Engineer: The surface this antibody Fv covers is a set of strands, flanking loops and a stretch of helix on keto-hydroxyglutarate-aldolase/keto-deoxy-phosphogluconate aldolase from Cyanophyceae.

The target, possibly a single domain: MSNVQVSICIDDAHLSQIEQIAQKLQSSGMKVTQTLANIGIINGSISSEQLNHIAQIEGVETVERQQTYQLNPPSSHIQ

The starting Fv: VH: EVQLVESGGGLVQPGGSLRLSCAASGFDLTLRPMHWVRQAPGKGLEWVASIFLLAGSTSYADSVKGRFTISADTSKNTAYLQMNSLRAEDTAVYYCARSPKAFEFLGGPGYLFLYWGQGTLVTVSS VL: DIQMTQSPSSLSASVGDRVTITCRASQSIDGELAWYQQKPGKAPKLLIYSDYILRSGVPSRFSGSRSGTDFTLTISSLQPEDFATYYCQQADGSGIYTFGQGTKVEIK

Here is the predicted structure of the unmutated complex.
Amino acid sequence: MSNVQVSICIDDAHLSQIEQIAQKLQSSGMKVTQTLANIGIINGSISSEQLNHIAQIEGVETVERQQTYQLNPPSSHIQ
Amino acid sequence: EVQLVESGGGLVQPGGSLRLSCAASGFDLTLRPMHWVRQAPGKGLEWVASIFLLAGSTSYADSVKGRFTISADTSKNTAYLQMNSLRAEDTAVYYCARSPKAFEFLGGPGYLFLYWGQGTLVTVSS
Amino acid sequence: DIQMTQSPSSLSASVGDRVTITCRASQSIDGELAWYQQKPGKAPKLLIYSDYILRSGVPSRFSGSRSGTDFTLTISSLQPEDFATYYCQQADGSGIYTFGQGTKVEIK
Repeated sequence: MSNVQVSICIDDAHLSQIEQIAQKLQSSGMKVTQTLANIGIINGSISSEQLNHIAQIEGVETVERQQTYQLNPPSSHIQ
Repeated sequence: EVQLVESGGGLVQPGGSLRLSCAASGFDLTLRPMHWVRQAPGKGLEWVASIFLLAGSTSYADSVKGRFTISADTSKNTAYLQMNSLRAEDTAVYYCARSPKAFEFLGGPGYLFLYWGQGTLVTVSS
Repeated sequence: DIQMTQSPSSLSASVGDRVTITCRASQSIDGELAWYQQKPGKAPKLLIYSDYILRSGVPSRFSGSRSGTDFTLTISSLQPEDFATYYCQQADGSGIYTFGQGTKVEIK
């Protein structure tokens, strides 16, 4: 089983339900390592085959793989 | 709910200036990269500029470097695009767009354009 | 900069058809391709990110895949609401974003 590190971004409308969403992610095979409730981020690992499934869970805005984070937002100096 | 509303478009002569605004509601502007994307009439999408306040960074397409400046005012939760030395080829509908939350400790990618405004038309002609 | 070349530029199809749109990157990109749908007079909507992950609420008839520098958007059974223009999009390591030129899907 090939696990990948992921950050699950919770949409603003579901921030109050983040613990319930974390439980759904665990039931889907995610090993949840950290829940950052104040900012709506759930960190953990999951098999790469399950990424599309957990992306469809209600309240999940995006599923971000650590490997795909190499590209940062704007990298030029502040003008 | 998340809302982005552009304003400030209009008719301007070549060499002129215009400032676009993107008023944001339903989220904290600081935590999400913000972008301007334009679409010339009948043409495709062209990324113009991005700002990520948390990282203190901006970036620009080569076609607008030195002429356009992206900025934001967190007290008004509004992003801006200052457009100077306008040319006919800058004629387009200008959209603002918001990315997912990004944090330095996550290295999150701010390049996905999740939410878009309705667009504001800029026409540059004599 | 990475250039994105989309093909075809347009196609005509009937409801129920399988539609395939290809986007080719000028150099290797690692998991950063997105697909957008745009209807006339509307802003684009994100459909797929990270090559194949569907945005929440996007119908399962949409799928994405990659093979090297070739990226594919597939609509398995075209529906009336799918007639639109589709764009691929990438980001490079310097915060530059590039769209493909678009593919217009029209009713036959």

Analyst: All structures and binding effects here are computed, and none is measured. Numbering is sequential along each chain. HC and LC mark the binder's heavy and light chains, and unmarked residues are the target's.

At the start, basic HC side chains pair with acidic D12 and E61, while CDR-H3 lies against I39, I41, T62 and E64. LC Y49 rests on T62 and V63, and the CDR-L2 backbone hydrogen-bonds to N52 and Q56 in the helix.

Engineer: What do HC R32Y and HC L106F do?

Analyst: Predicted binding is about the same. In CDR-H1, tyrosine replaces a salt bridge to D12 with a hydrogen bond. In CDR-H3, phenylalanine reaches S7, C9, I41 and E64, where leucine had no steady contact. Gains and losses may cancel, and neither edit is kept.

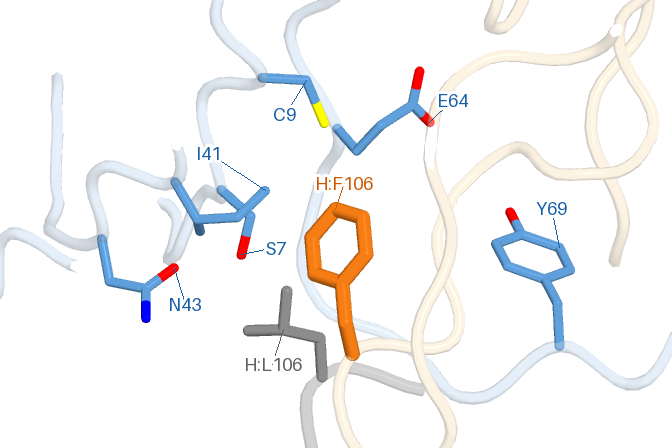
HC L106F near S7, C9, I41 and E64, with the old side chain gray, the new one orange and target residues blue. Here and below, any dashes link polar atoms that lie close in one sampled model; a bond that most other predictions lack is treated as absent in the text.

Engineer: And HC F105I with HC P109L, both in CDR-H3?

Analyst: This design is predicted to bind more tightly and becomes the best design so far. HC L109 keeps proline's contact with E64 and adds T62, while HC 105 has no steady contact either way. Leucine's longer nonpolar reach plausibly helps, though the pose shifts and neither edit is isolated.

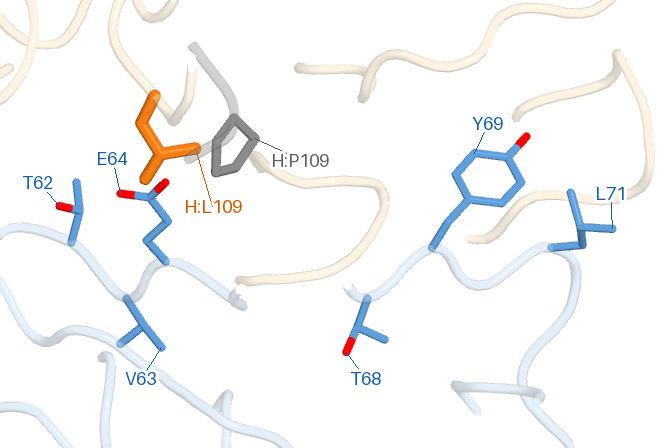
HC P109L beside T62, V63 and E64.

Engineer: On top of those, HC L112I and LC Y52D?

Analyst: Again the Fv is predicted to bind more tightly, so the best design so far now carries all four edits. In CDR-L2, aspartate gives up tyrosine's packing on L51 and R65 but turns a hydrogen bond to R65 into a salt bridge. HC I112, in CDR-H3, only grazes T62. Charge pairing seems the likelier contributor.

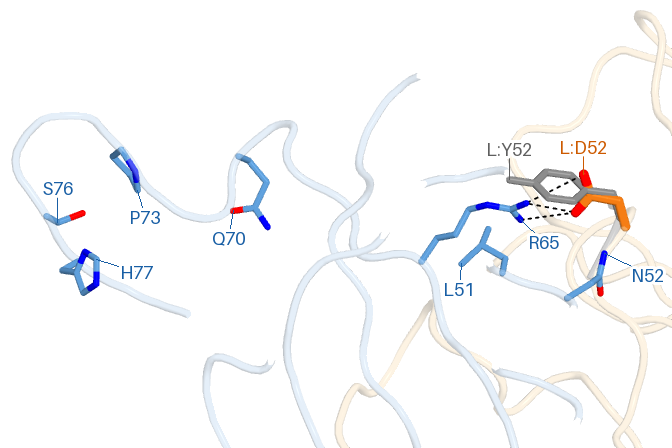
LC Y52D with L51, N52 and R65.

Engineer: What about HC P100L and HC Y115L in CDR-H3?

Analyst: They are predicted to make it bind far more weakly, and are dropped. HC L100 still meets T62, but HC L115 loses tyrosine's hydrogen bond to E61, and HC L109 leaves T62 as the pose moves. Proline's rigidity may have been holding the loop in shape.

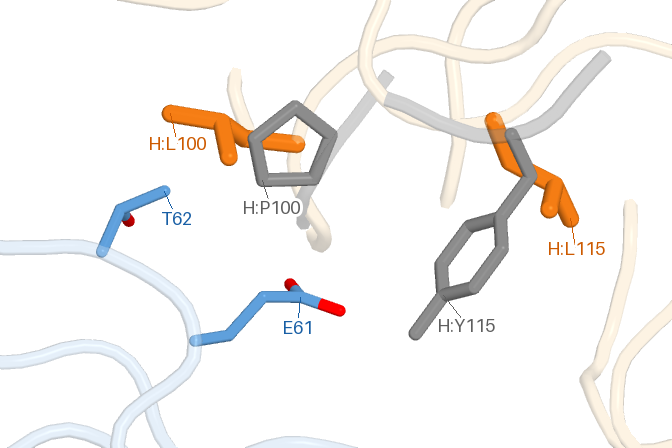
HC P100L and HC Y115L near E61 and T62, with the old binder overlaid on the new pose.

Engineer: How do HC L114I and LC Y49A fare?

Analyst: Much weaker binding is predicted. HC I114, in CDR-H3, keeps leucine's contacts with E61 and T62. Alanine at framework position LC 49 loses both the packing on T62 and the hydrogen bond to the V63 backbone, and HC P100 and HC L109 also leave T62. The missing ring is the more probable cause.

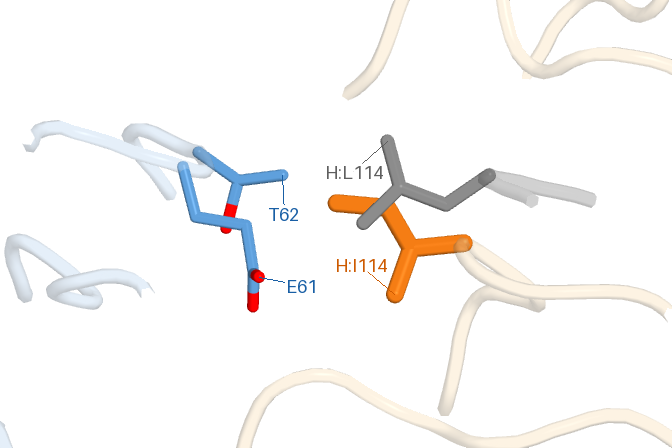
HC L114I beside E61 and T62.

Engineer: Suppose CDR-L2 takes LC R55H and LC S56H.

Analyst: Modelled binding hardly changes. LC 55 bonds to Q56 through its backbone, which histidine preserves. LC H56 settles against Q56, which serine only brushed, without evident benefit.

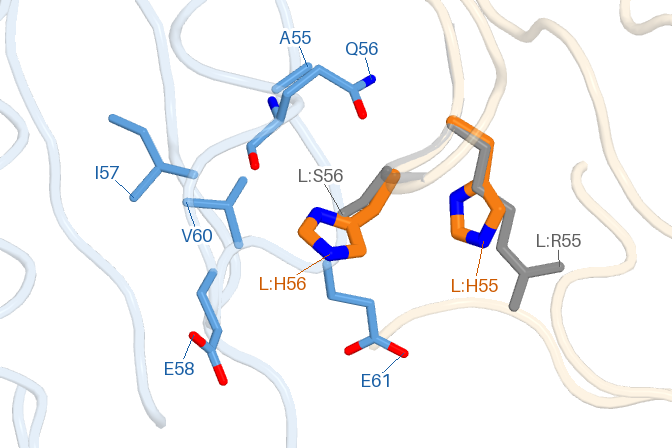
LC R55H and LC S56H near A55, Q56 and I57, with the old binder overlaid on the new pose.

Engineer: What happens with HC R32I and HC I112N?

Analyst: The design is predicted to bind far more weakly. It has no reliable pose, so contacts cannot explain why. The edits remove an arginine that paired with D12 and put a polar amide where isoleucine skimmed T62.

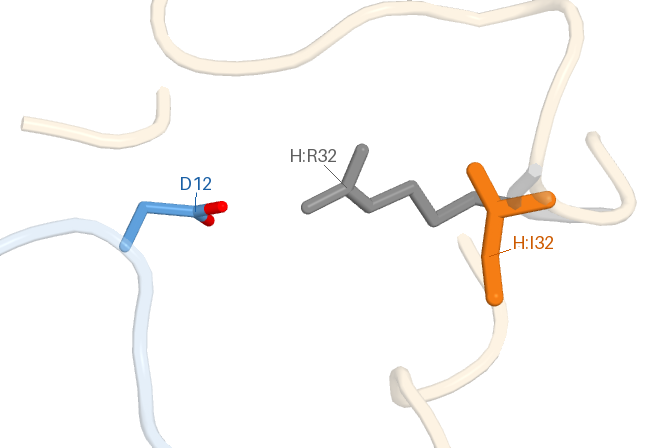
HC R32I near D12, with the variant placed on the earlier design's pose.

Engineer: And HC R32K with LC E32L?

Analyst: Predicted affinity stays level. Lysine retains the positive charge and the salt bridge to D12, and HC K101 replaces HC R98 as another D12 partner. LC 32, in CDR-L1, makes no lasting contact before or after.

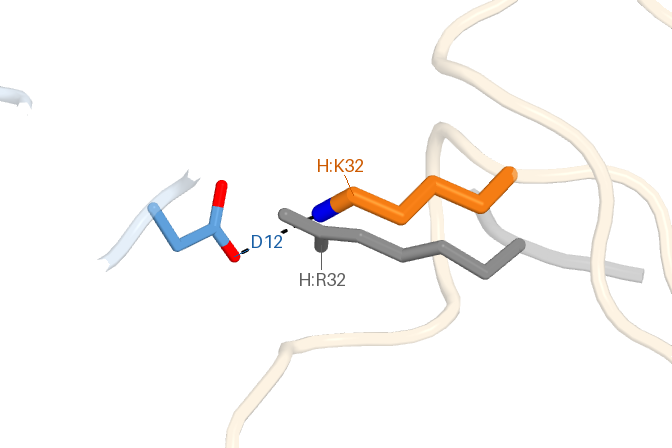
HC R32K beside D12.

Engineer: What comes of LC Y49E and LC L54R?

Analyst: This pair is predicted to bind much more weakly. Glutamate keeps the T62 and V63 contacts but brings negative charge close to E64, so repulsion may contribute. LC R54 retains the backbone bonds to N52 and Q56 and adds packing on N52. In the shifted pose, HC R98 loses its bridges to D12 and E61.

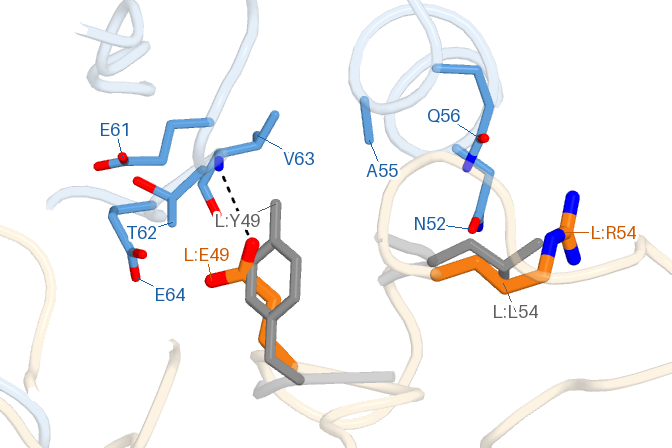
LC Y49E and LC L54R with N52, Q56, T62, V63 and E64.

Engineer: How about HC F103H and LC S50A?

Analyst: Predicted binding falls sharply. No dependable pose emerges, so any explanation is tentative. HC F103, in CDR-H3, had covered I39 and I41, a greasy patch that probably suits polar histidine poorly. LC S50, in CDR-L2, had bonded to R65 through its backbone, which alanine could in principle also do.

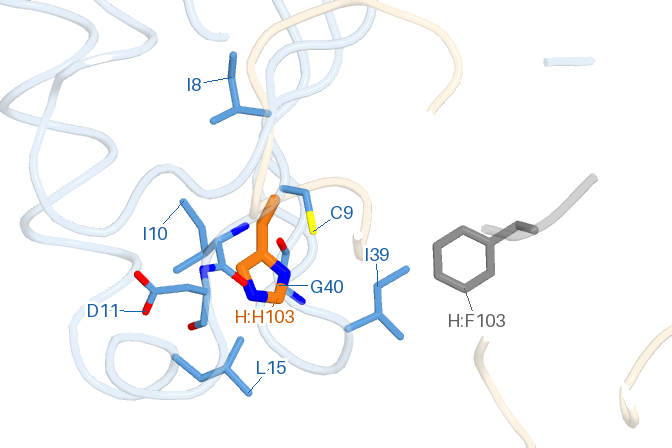
HC F103H near C9, I39 and G40, with the variant placed on the earlier design's pose.

Engineer: What do HC F27Y and LC R55Q give?

Analyst: A design predicted to bind more weakly. Either ring at HC 27, in CDR-H1, only brushes D12, and LC Q55 keeps the backbone bond to Q56. HC R98 loses its D12 bridge as the pose moves, but the edited residues' own contacts don't explain the decline.

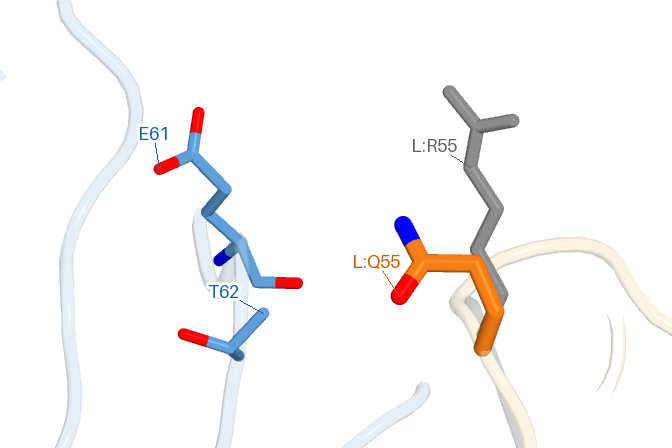
LC R55Q near E61 and T62.

Engineer: And HC R98Y together with LC D52Q?

Analyst: The Fv is expected to bind more weakly. Tyrosine at HC 98, in CDR-H3, loses the bridges to D12 and E61. LC Q52 keeps its backbone bond to N52 but loses the bridge to R65. New bridges from HC R32 and HC K101 apparently don't make up for removing both charges.

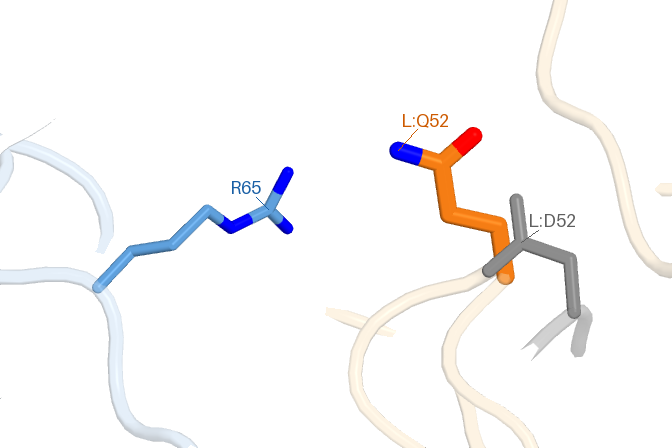
LC D52Q beside R65.

Engineer: What if CDR-H3 carries HC P100F and HC L109F?

Analyst: It is predicted to bind far more weakly. HC 100 moves from T62 to C9 and I41, while HC 109 loses its hold on T62 and E64. HC K101 also lets go of C9 and the I39 backbone. The two bulky rings seem to rearrange the loop's fit.

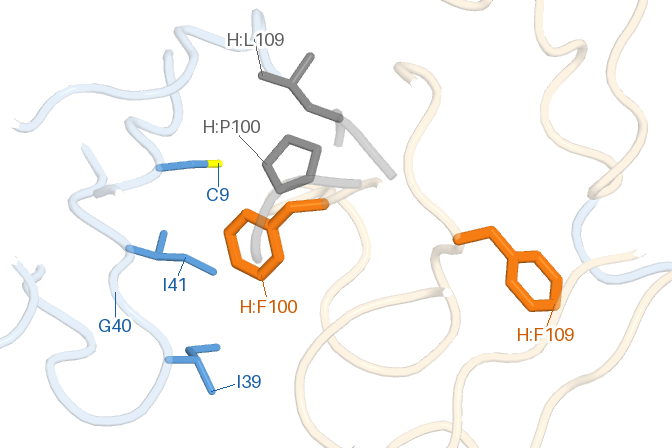
HC P100F and HC L109F with C9, I39 and I41, the old binder overlaid on the new pose.

Engineer: How do LC D52E and LC S56R compare?

Analyst: They roughly match the best design so far in predicted binding. Glutamate preserves the R65 bridge, suggesting that either acid serves. LC R56 gains a bridge to D11 and packs against Q56 and E58, but losing the contacts of LC I53 with R65 and LC R55 with Q56 may offset that.

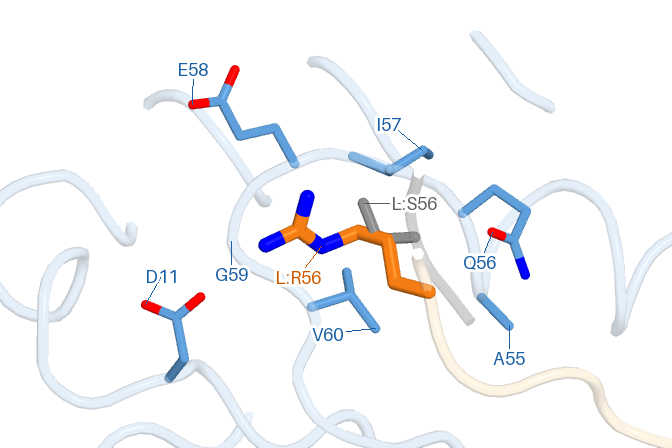
LC S56R with D11, Q56 and E58.

Engineer: What about LC Y49N and LC S56M?

Analyst: The prediction is much weaker binding. Asparagine keeps the bond to the V63 backbone but no longer lies against T62, and HC L109 leaves T62 too. Methionine rests on Q56, as histidine and arginine did without apparent harm, which points toward the lost tyrosine.

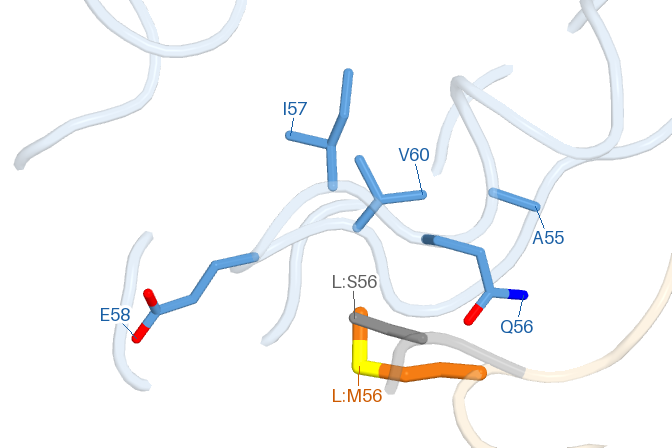
LC S56M near A55, Q56 and E58.

Engineer: And HC R32N with LC S50G?

Analyst: There is little predicted change. Asparagine gives up the D12 bridge, but HC K101 gains one, perhaps compensating. LC G50 keeps the backbone bond to R65, which requires no side chain.

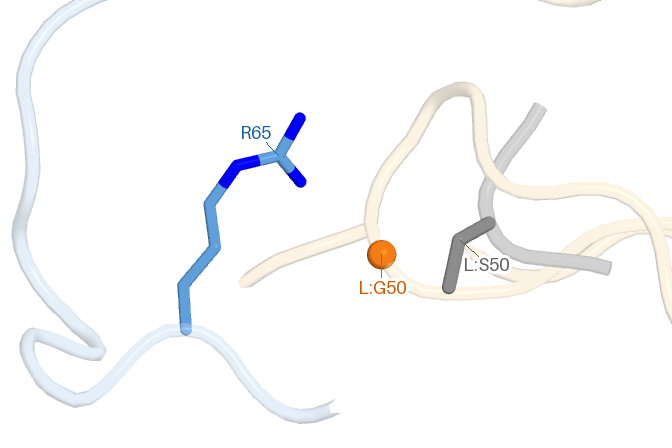
LC S50G beside R65.

Engineer: What follows from HC Y115E and LC L54M?

Analyst: The design is predicted to bind about as tightly. HC 115 loses its hydrogen bond to E61, while HC R32 gains a bridge there. Methionine keeps the backbone bonds to the helix and adds packing on N52. This hints that HC P100L was the costlier edit when paired with HC Y115L.

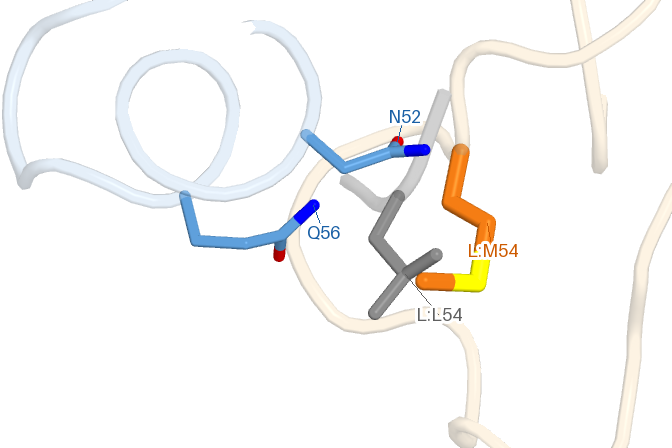
LC L54M with N52 and Q56.

Engineer: How do HC F103L and LC D52G turn out?

Analyst: With these, the Fv is predicted to bind more weakly. Leucine still covers I39 and I41. Glycine keeps the backbone bond to N52 but cannot pair with R65, and LC I53 also slips off R65. That loss fits the LC D52Q result, though the smaller leucine may contribute.

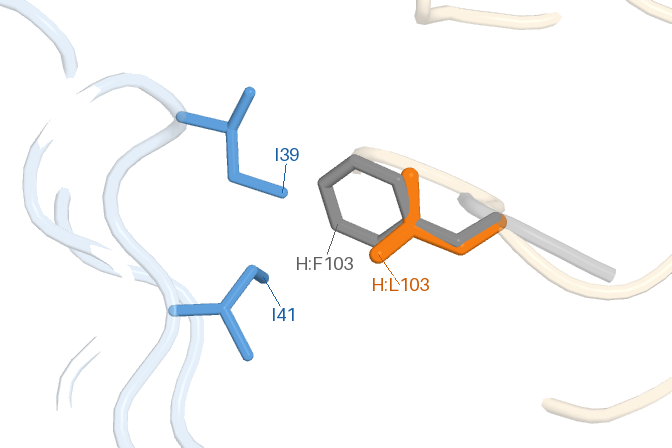
HC F103L near I39 and I41, with the old binder overlaid on the new pose.

Engineer: Which design is best overall?

Analyst: The one carrying only HC F105I, HC P109L, HC L112I and LC Y52D. It is predicted to bind more tightly than the start, with a confidently modelled interface.

Its sequence: VH: EVQLVESGGGLVQPGGSLRLSCAASGFDLTLRPMHWVRQAPGKGLEWVASIFLLAGSTSYADSVKGRFTISADTSKNTAYLQMNSLRAEDTAVYYCARSPKAFEILGGLGYIFLYWGQGTLVTVSS VL: DIQMTQSPSSLSASVGDRVTITCRASQSIDGELAWYQQKPGKAPKLLIYSDDILRSGVPSRFSGSRSGTDFTLTISSLQPEDFATYYCQQADGSGIYTFGQGTKVEIK

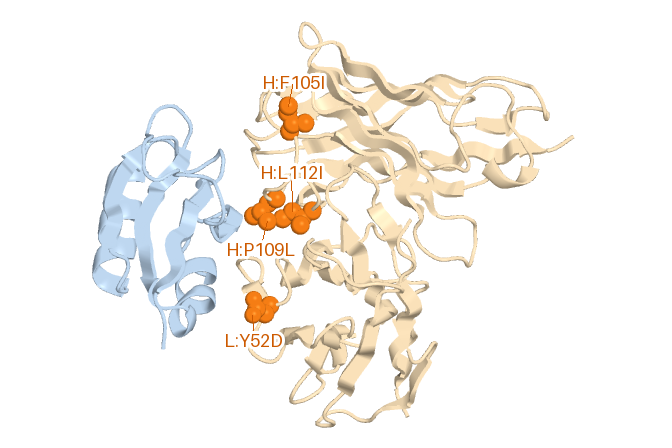
The whole final complex, with the target pale blue, the binder pale orange and side chains that differ from the start as orange spheres.

Engineer: So what does this target want from a binder?

Analyst: Edits came in pairs, so single positions are inferences. The predictions favor close packing around T62, from tyrosine at LC 49, proline at HC 100 and leucine at HC 109, plus a hydrophobic side chain at HC 103 over I39 and I41. They also favor complementary charges, with an acid at LC 52 facing R65 and arginine at HC 98 facing D12 and E61. CDR-L2 holds the helix mainly through its backbone, and HC 32 accepts several polar replacements.

The predictions argue against shrinking LC 49 or making it acidic beside E64, putting bulky residues at HC 100, and removing those charge pairs. Less certainly, they disfavor polar side chains at HC 103 and HC 112.